Biochemist: The target is a DUF1569 domain-containing protein from the Bacteroidota/Chlorobiota group: MSGGATGFFHYHFSDRNNAKRVLNFSNLQEALNELDKIEKAAELQIAGDWSLYQNLIHCTQSIEFSLLGYPENKPKLFQNTIGKLVFHKFEGQGYMRHNRNEPIPKAPEIIKNGDIKEAFTKLRKTISDFEKFQGNLAPHFAYGVLTKAEYTKAHAFHLADHFSAMDYKI

The starting minibinder is: MSEFKRRFVRALRKLISRFGSVDDPEVREEYREVLDAIERFENSDDDGEDESIEYLFERFDRYYDAFQRYRRRKRRR

Co-folded model of the target and the binder:
Amino acid sequence: MSGGATGFFHYHFSDRNNAKRVLNFSNLQEALNELDKIEKAAELQIAGDWSLYQNLIHCTQSIEFSLLGYPENKPKLFQNTIGKLVFHKFEGQGYMRHNRNEPIPKAPEIIKNGDIKEAFTKLRKTISDFEKFQGNLAPHFAYGVLTKAEYTKAHAFHLADHFSAMDYKI
Amino acid sequence: MSEFKRRFVRALRKLISRFGSVDDPEVREEYREVLDAIERFENSDDDGEDESIEYLFERFDRYYDAFQRYRRRKRRR
């Protein structure tokens, strides 16, 4: 397995990538609603190698980098051609699939177990910060420059893909 | 062949041709490997399944990493 700049699109054929259920989010409010259900859940089961904490912090990092800039980007030519095509494929189908247990390239490592309540609070706050943000968003490391509306979809798709690996009873 | 598959194959070929093959054994091997992967995908019945797209990205990333290592060695001369 190669690492580094390629982590977002590297795929391992293992049980950690199997979705437990189907989720499609059209907006970030739907993601917040699901996050509330996950926080209240009993008997949470998560496919793949990452803990609940790791999933929540990874999702938080992804959104934070859209505001601050990703640590490492695909080449601009990749972003402008391949990246855009793949984003528009996801946009047309209404969901994405990716290797859910690959870190964002060069992002800070995430400990396996941390403060869960803090992680939920942080993800909610980060989604809110993104929704309120009025400035220039940083290019997505794979898709390149996106409008606010497109980035909202990208984040919604990414959250849905990660949350789809989580099964529970309420 | 779907419109997505046609565009994807064309874009990926254009992308790797922009960097090309160079006088470096690792880059030459990875360049050949990504071209072979593109050809197999283009000729297959697969119309852009997530697993096939991910494999093509893996081959591109290996090629690009090798190319970047070559460029860094060339710069240091």
């Amino acid at each position: 397995m190669s690492g580094g700049a390629t982590g977002f699109f590297h795929y391992h054929f293992s049980d950690r990538n199997n979705a437990k259920r189907v989720l499609n989010f059209s907006n970030l409010q739907e993601a917040l609603n699901e996050l509330d259900k996950i926080e209240k859940a009993a008997e949470l089961q998560i496919a793949g190698d990452w803990s609940l904490y790791q999933n929540l912090i990874h999702c938080t990092q992804s959104i934070e980098f859209s505001l601050l800039g990703y640590p490492e980007n695909k080449p601009k030519l990749f972003q402008n051609t391949i990246g855009k095509l793949v984003f528009h494929k996801f946009e047309g189908q209404g969901y994405m699939r990716h290797n859910r247990n690959e870190p964002i390239p060069k992002a800070p490592e995430i400990i396996k177990n941390g403060d869960i309540k803090e992680a939920f609070t942080k993800l909610r706050k980060t989604i809110s910060d993104f929704e309120k943000f009025q400035g220039n968003l940083a290019p997505h490391f794979a898709y390149g420059v996106l409008t606010k509306a497109e980035y909202t979809k990208a984040h919604a798709f990414h959250l849905a893909d990660h949350f789809s690996a989580m099964d529970y009873k309420i | 062949m779907s419109e997505f598959k046609r565009r994807f194959v064309r874009a990926l070929r254009k992308l790797i041709s922009r960097f090309g093959s160079v006088d470096d054994p690792e880059v030459r091997e990875e360049y050949r490997e990504v071209l072979d992967a593109i050809e197999r995908f283009e000729n297959s019945d697969d119309d852009g399944e997530d697993e096939s797209i991910e494999y093509l990205f893996e081959r591109f990333d290996r090629y690009y990493d090798a190319f970047q290592r070559y460029r860094r060695r060339k710069r240091r001369r």

Where do they meet?

Structural biologist: The binder's first and third helices cover a hydrophobic patch formed by target L77, F78, I82, L85 and V86, with target K74 and K89 at its edges. All structures here are computed, as is every verdict on binding; nothing is measured.

Biochemist: What does L15→M do to the binder? That leucine rests on target L77 and F78.

Structural biologist: Predicted binding is unchanged. The binder shifts, but methionine reaches both residues, so a flexible hydrophobic substitute apparently suffices.

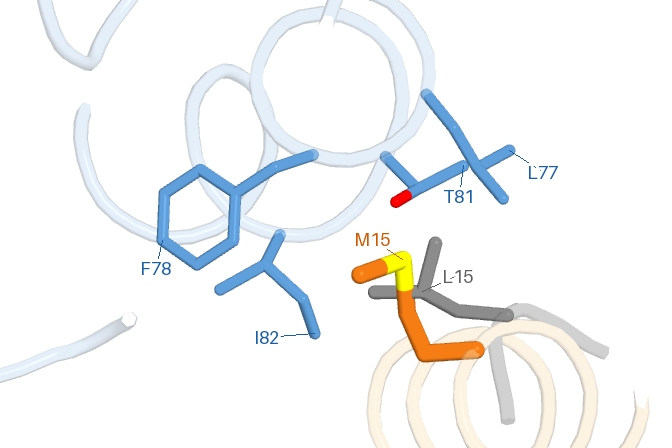
L15→M near target L77, F78, T81 and I82, with the old side chain gray, the new one orange and target residues blue. These views use one predicted model apiece and draw its polar contacts as dashes; only those that persist from model to model count as bonds in the text.

Biochemist: And D61→E, lengthening the acid that pairs with target K74?

Structural biologist: That design is predicted to bind worse. The salt bridge survives, but the binder moves, perhaps to accommodate the extra methylene.

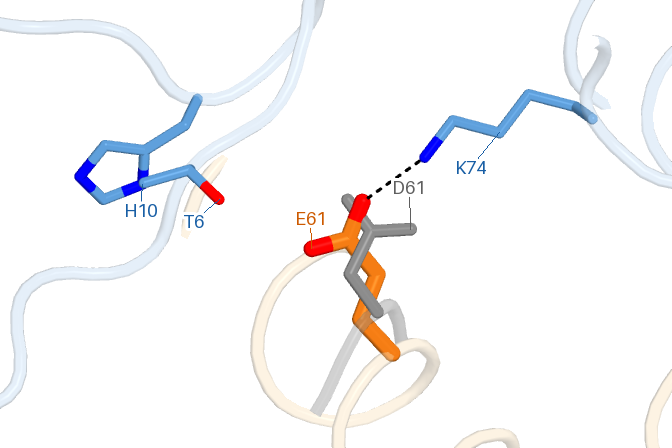
D61→E with target T6, H10 and K74.

Biochemist: What about L15→I, a branching change against target L77 and F78?

Structural biologist: Predicted affinity holds steady. Isoleucine keeps both contacts and adds target I82 in a shifted pose. The position seems tolerant of different hydrophobic shapes.

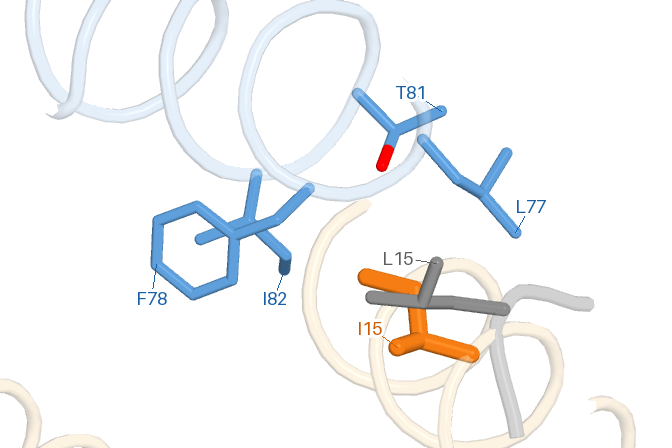
L15→I with target L77, F78, T81 and I82.

Biochemist: Binder E51 lies against target F13. How does E51→D fare?

Structural biologist: Predicted binding stays level. The shorter acid loses F13, suggesting that contact contributes little. As the binder resettles, its F4 meets target V86, and its E54 touches target H98 and hydrogen-bonds to the backbone of target N99.

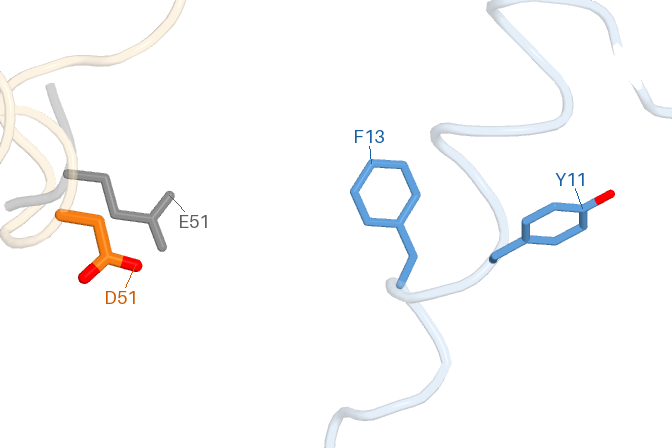
E51→D with target Y11 and F13.

Biochemist: And R7→Q, where arginine leans on target L85?

Structural biologist: No change in affinity is predicted. Glutamine still touches L85 despite some repositioning, so the positive charge looks dispensable.

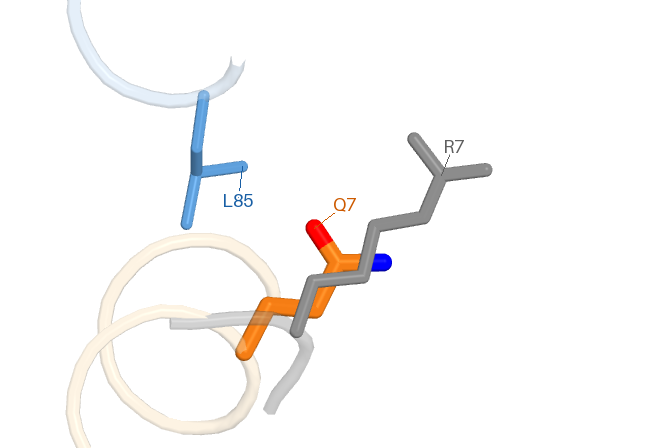
R7→Q with target L85.

Biochemist: Binder I53 only grazes target V86. What happens with I53→F?

Structural biologist: Predicted affinity decreases. The ring gains no real purchase on V86, while binder F57 loses target F78 and V86, and binder A11 loses target I82. The added bulk probably disturbs neighboring packing.

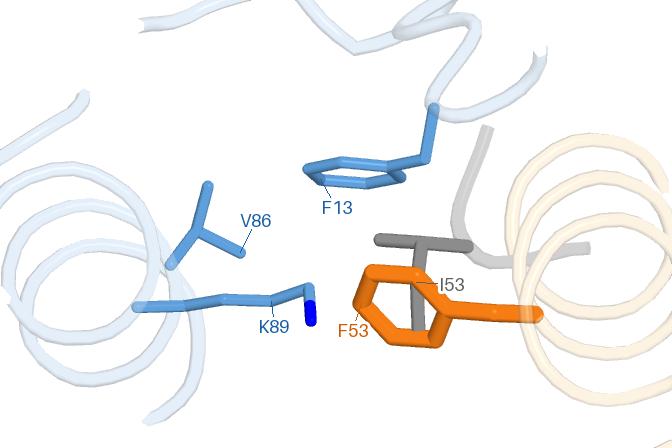
I53→F with target F13, V86 and K89.

Biochemist: How about E51→Y, replacing the acid beside target F13 with an aromatic ring?

Structural biologist: Predicted binding is improved, and this becomes the current lead. Tyrosine has no persistent target contact in this model. Binder F4 gains target V86 and binder E54 bonds to the target N99 backbone, but both also happen with aspartate, so the contacts leave the gain unexplained.

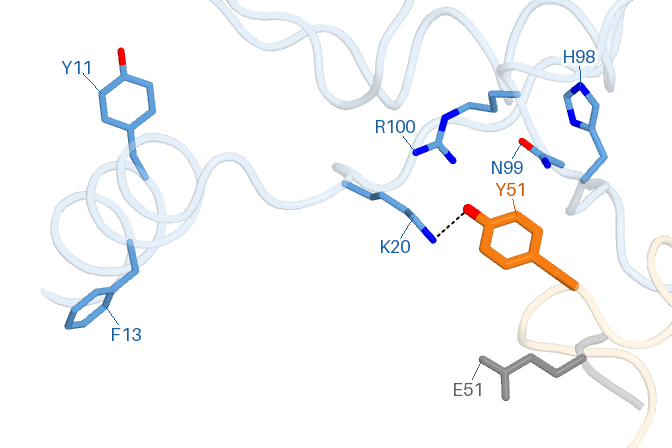
E51→Y with target Y11, F13, K20, H98, N99 and R100.

Biochemist: With Y51 in place, what does R7→L do to the contact with target L85?

Structural biologist: It is expected to reduce affinity. Leucine still meets L85, and binder A11 and Y55 pick up target I82 and F13, respectively. Nothing there accounts for the decline.

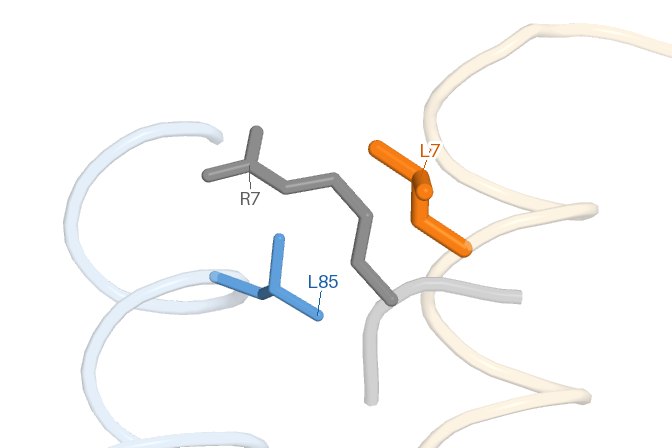
R7→L with target L85.

Biochemist: Binder F57 sits on target F78, I82 and V86. What about F57→I?

Structural biologist: This design is predicted to bind better and takes over as the current lead, retaining Y51. Isoleucine keeps F78 and I82 but gives up V86, as does binder F4. Target K89 gains a hydrogen bond from the binder's G48 backbone and recovers its starting salt bridge with binder D50. The smaller side chain may let those groups settle together.

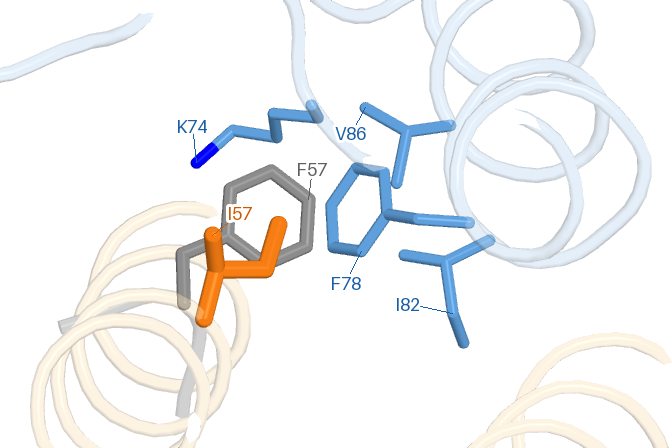
F57→I with target K74, F78, I82 and V86, the old binder overlaid on the new pose.

Biochemist: And E58→R, reversing a charge that has no regular partner on the target?

Structural biologist: Predicted binding is unaffected. Arginine finds no partner either, which is probably why.

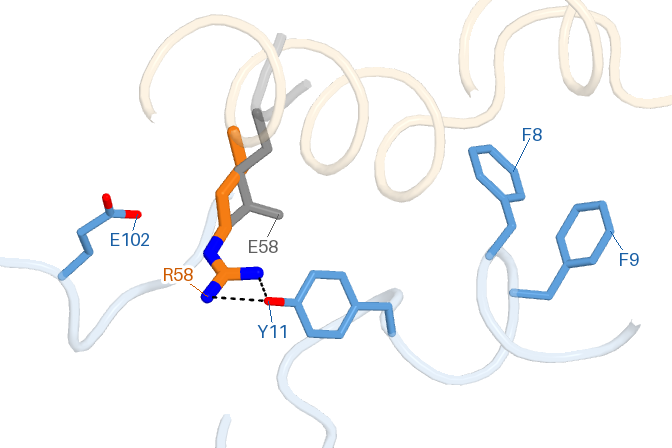
E58→R with target F8, F9, Y11 and E102.

Biochemist: What if D61→Y replaces the acid paired with target K74?

Structural biologist: Predicted binding is far weaker. Tyrosine lies against target K74 and F78, but the salt bridge is gone, and the shifted binder's F60 leaves target P75. Ring packing seems a poor substitute for the charge pair.

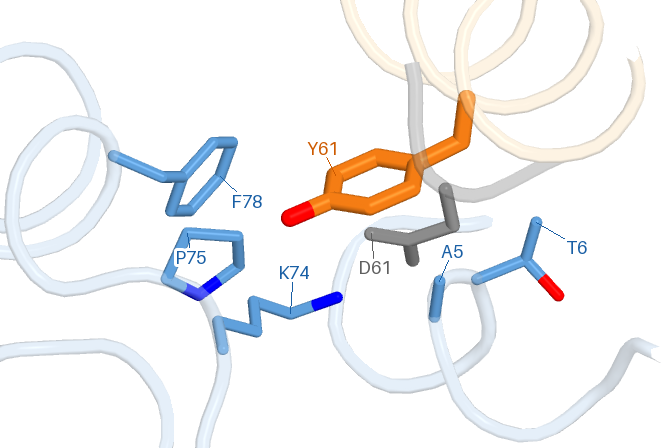
D61→Y with target A5, T6, K74, P75 and F78.

Biochemist: Arginine still touches target L85 in the current lead. How does R7→L behave alongside I57?

Structural biologist: Here predicted affinity is about the same, with the L85 contact preserved. The earlier penalty may depend on the surrounding residues, but leucine offers no advantage in either setting.

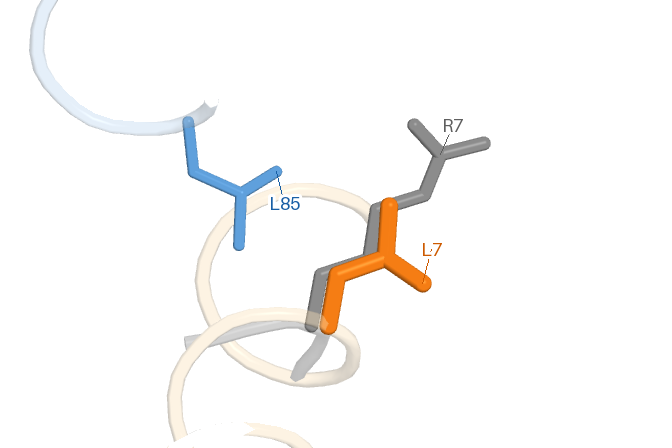
R7→L in the I57 design, with target L85.

Biochemist: What about E29→I, in the second helix, with no sustained target contact?

Structural biologist: Predicted binding is unchanged. Isoleucine also stays unengaged, so its hydrophobic surface presumably has nothing to contribute.

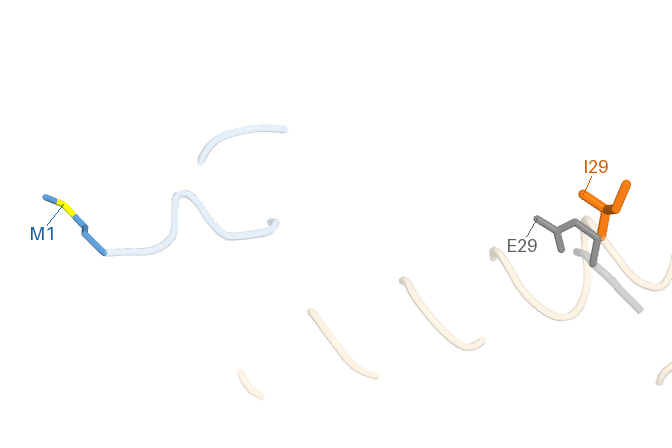
E29→I with target M1.

Biochemist: And E58→D, shortening that unpartnered acid?

Structural biologist: The design is predicted to bind about equally well. Aspartate sits near target E102, but any repulsion between them appears too mild to matter.

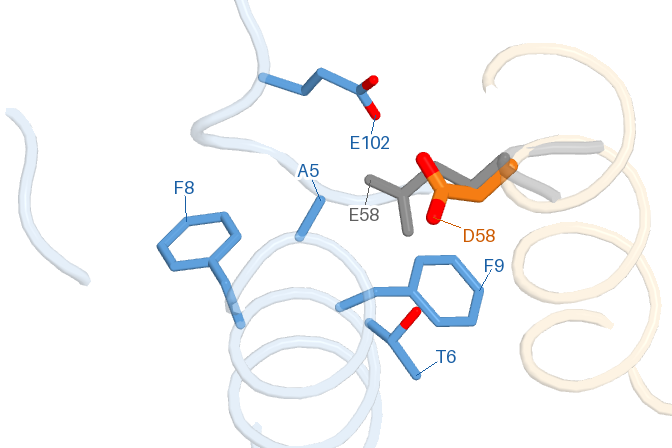
E58→D with target A5, T6, F8, F9 and E102.

Biochemist: Binder L12 contacts target I82. What comes of L12→W?

Structural biologist: Predicted affinity neither rises nor falls. Tryptophan spans target F78 and I82, while binder I57 loses I82. The large ring may simply redistribute packing over the same patch.

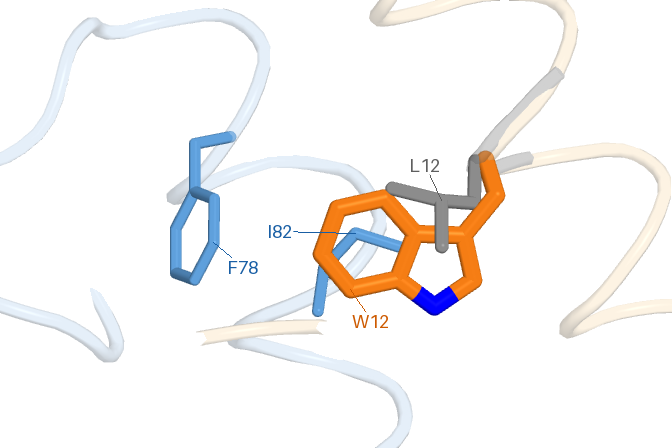
L12→W with target F78 and I82.

Biochemist: How about Y64→Q, where tyrosine rests on target P75?

Structural biologist: Predicted binding is reduced. Glutamine still reaches P75, but the pose changes, binder F60 loses that proline, and binder D61 approaches the like-charged target E102. Aromatic faces stack well on proline, which an amide probably cannot match.

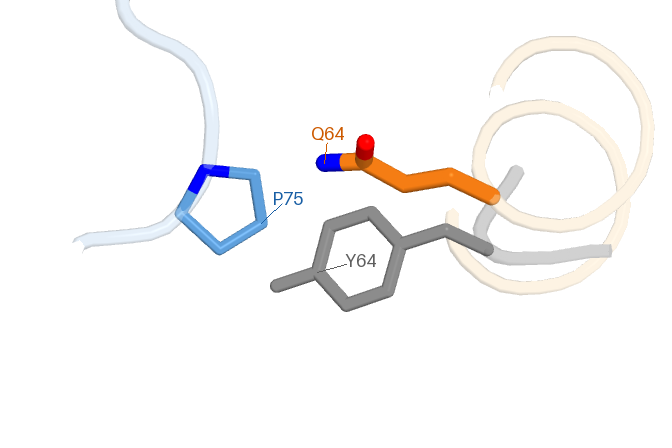
Y64→Q with target P75.

Biochemist: And D61→I, putting a branched hydrophobe in place of target K74's partner?

Structural biologist: Predicted affinity decreases sharply. Isoleucine merely brushes target K74 and F78. The binder shifts, its L15 leaving target F78 and its F60 leaving target P75. As with tyrosine, losing the salt bridge likely unsettles this end of the interface.

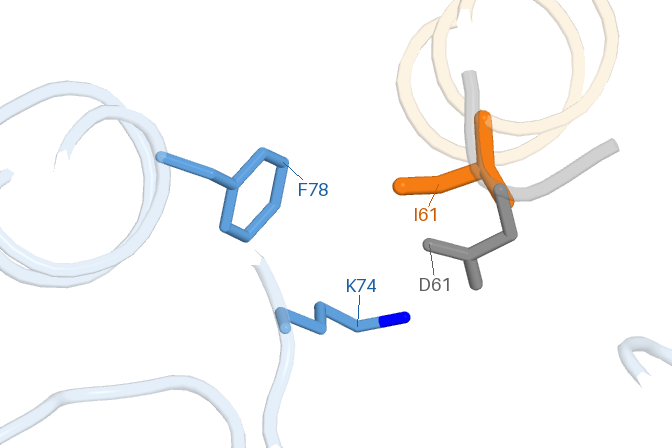
D61→I with target K74 and F78.

Biochemist: Which design comes out best overall?

Structural biologist: The one carrying E51→Y and F57→I, which is predicted to bind far better than the start: MSEFKRRFVRALRKLISRFGSVDDPEVREEYREVLDAIERFENSDDDGEDYSIEYLIERFDRYYDAFQRYRRRKRRR

Its interface is modelled with confidence. In this final model, binder Y51 does rest on target H10 and F13, a possible source of its benefit, though the earlier model shows no such lasting contact.

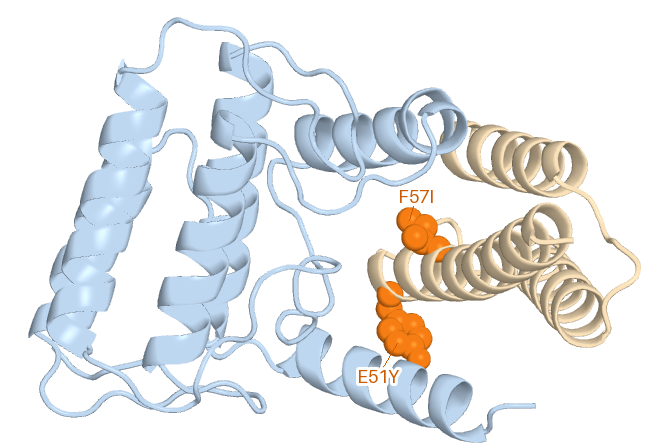
The final complex, with the target pale blue, the binder pale orange and the side chains that differ from the start as orange spheres.

Biochemist: So what does this target want from a binder?

Structural biologist: The predictions favor hydrophobic coverage of the target's L77 to V86 patch by binder F4, F8, A11, L12, L15, I57 and F60. Isoleucine suits position 57 better than phenylalanine, while 12 and 15 accept other hydrophobes without gain. Around that core, they favor tyrosine at 51 near target H10 and F13, tyrosine at 64 on target P75, and an acid for each flanking lysine: binder D50 for target K89 and, most clearly, the short D61 for target K74.

The edits tried at 7, 29 and 58 bring no predicted benefit. The ones to avoid are phenylalanine at 53, glutamine at 64, and lengthening or, above all, removing the acid at 61.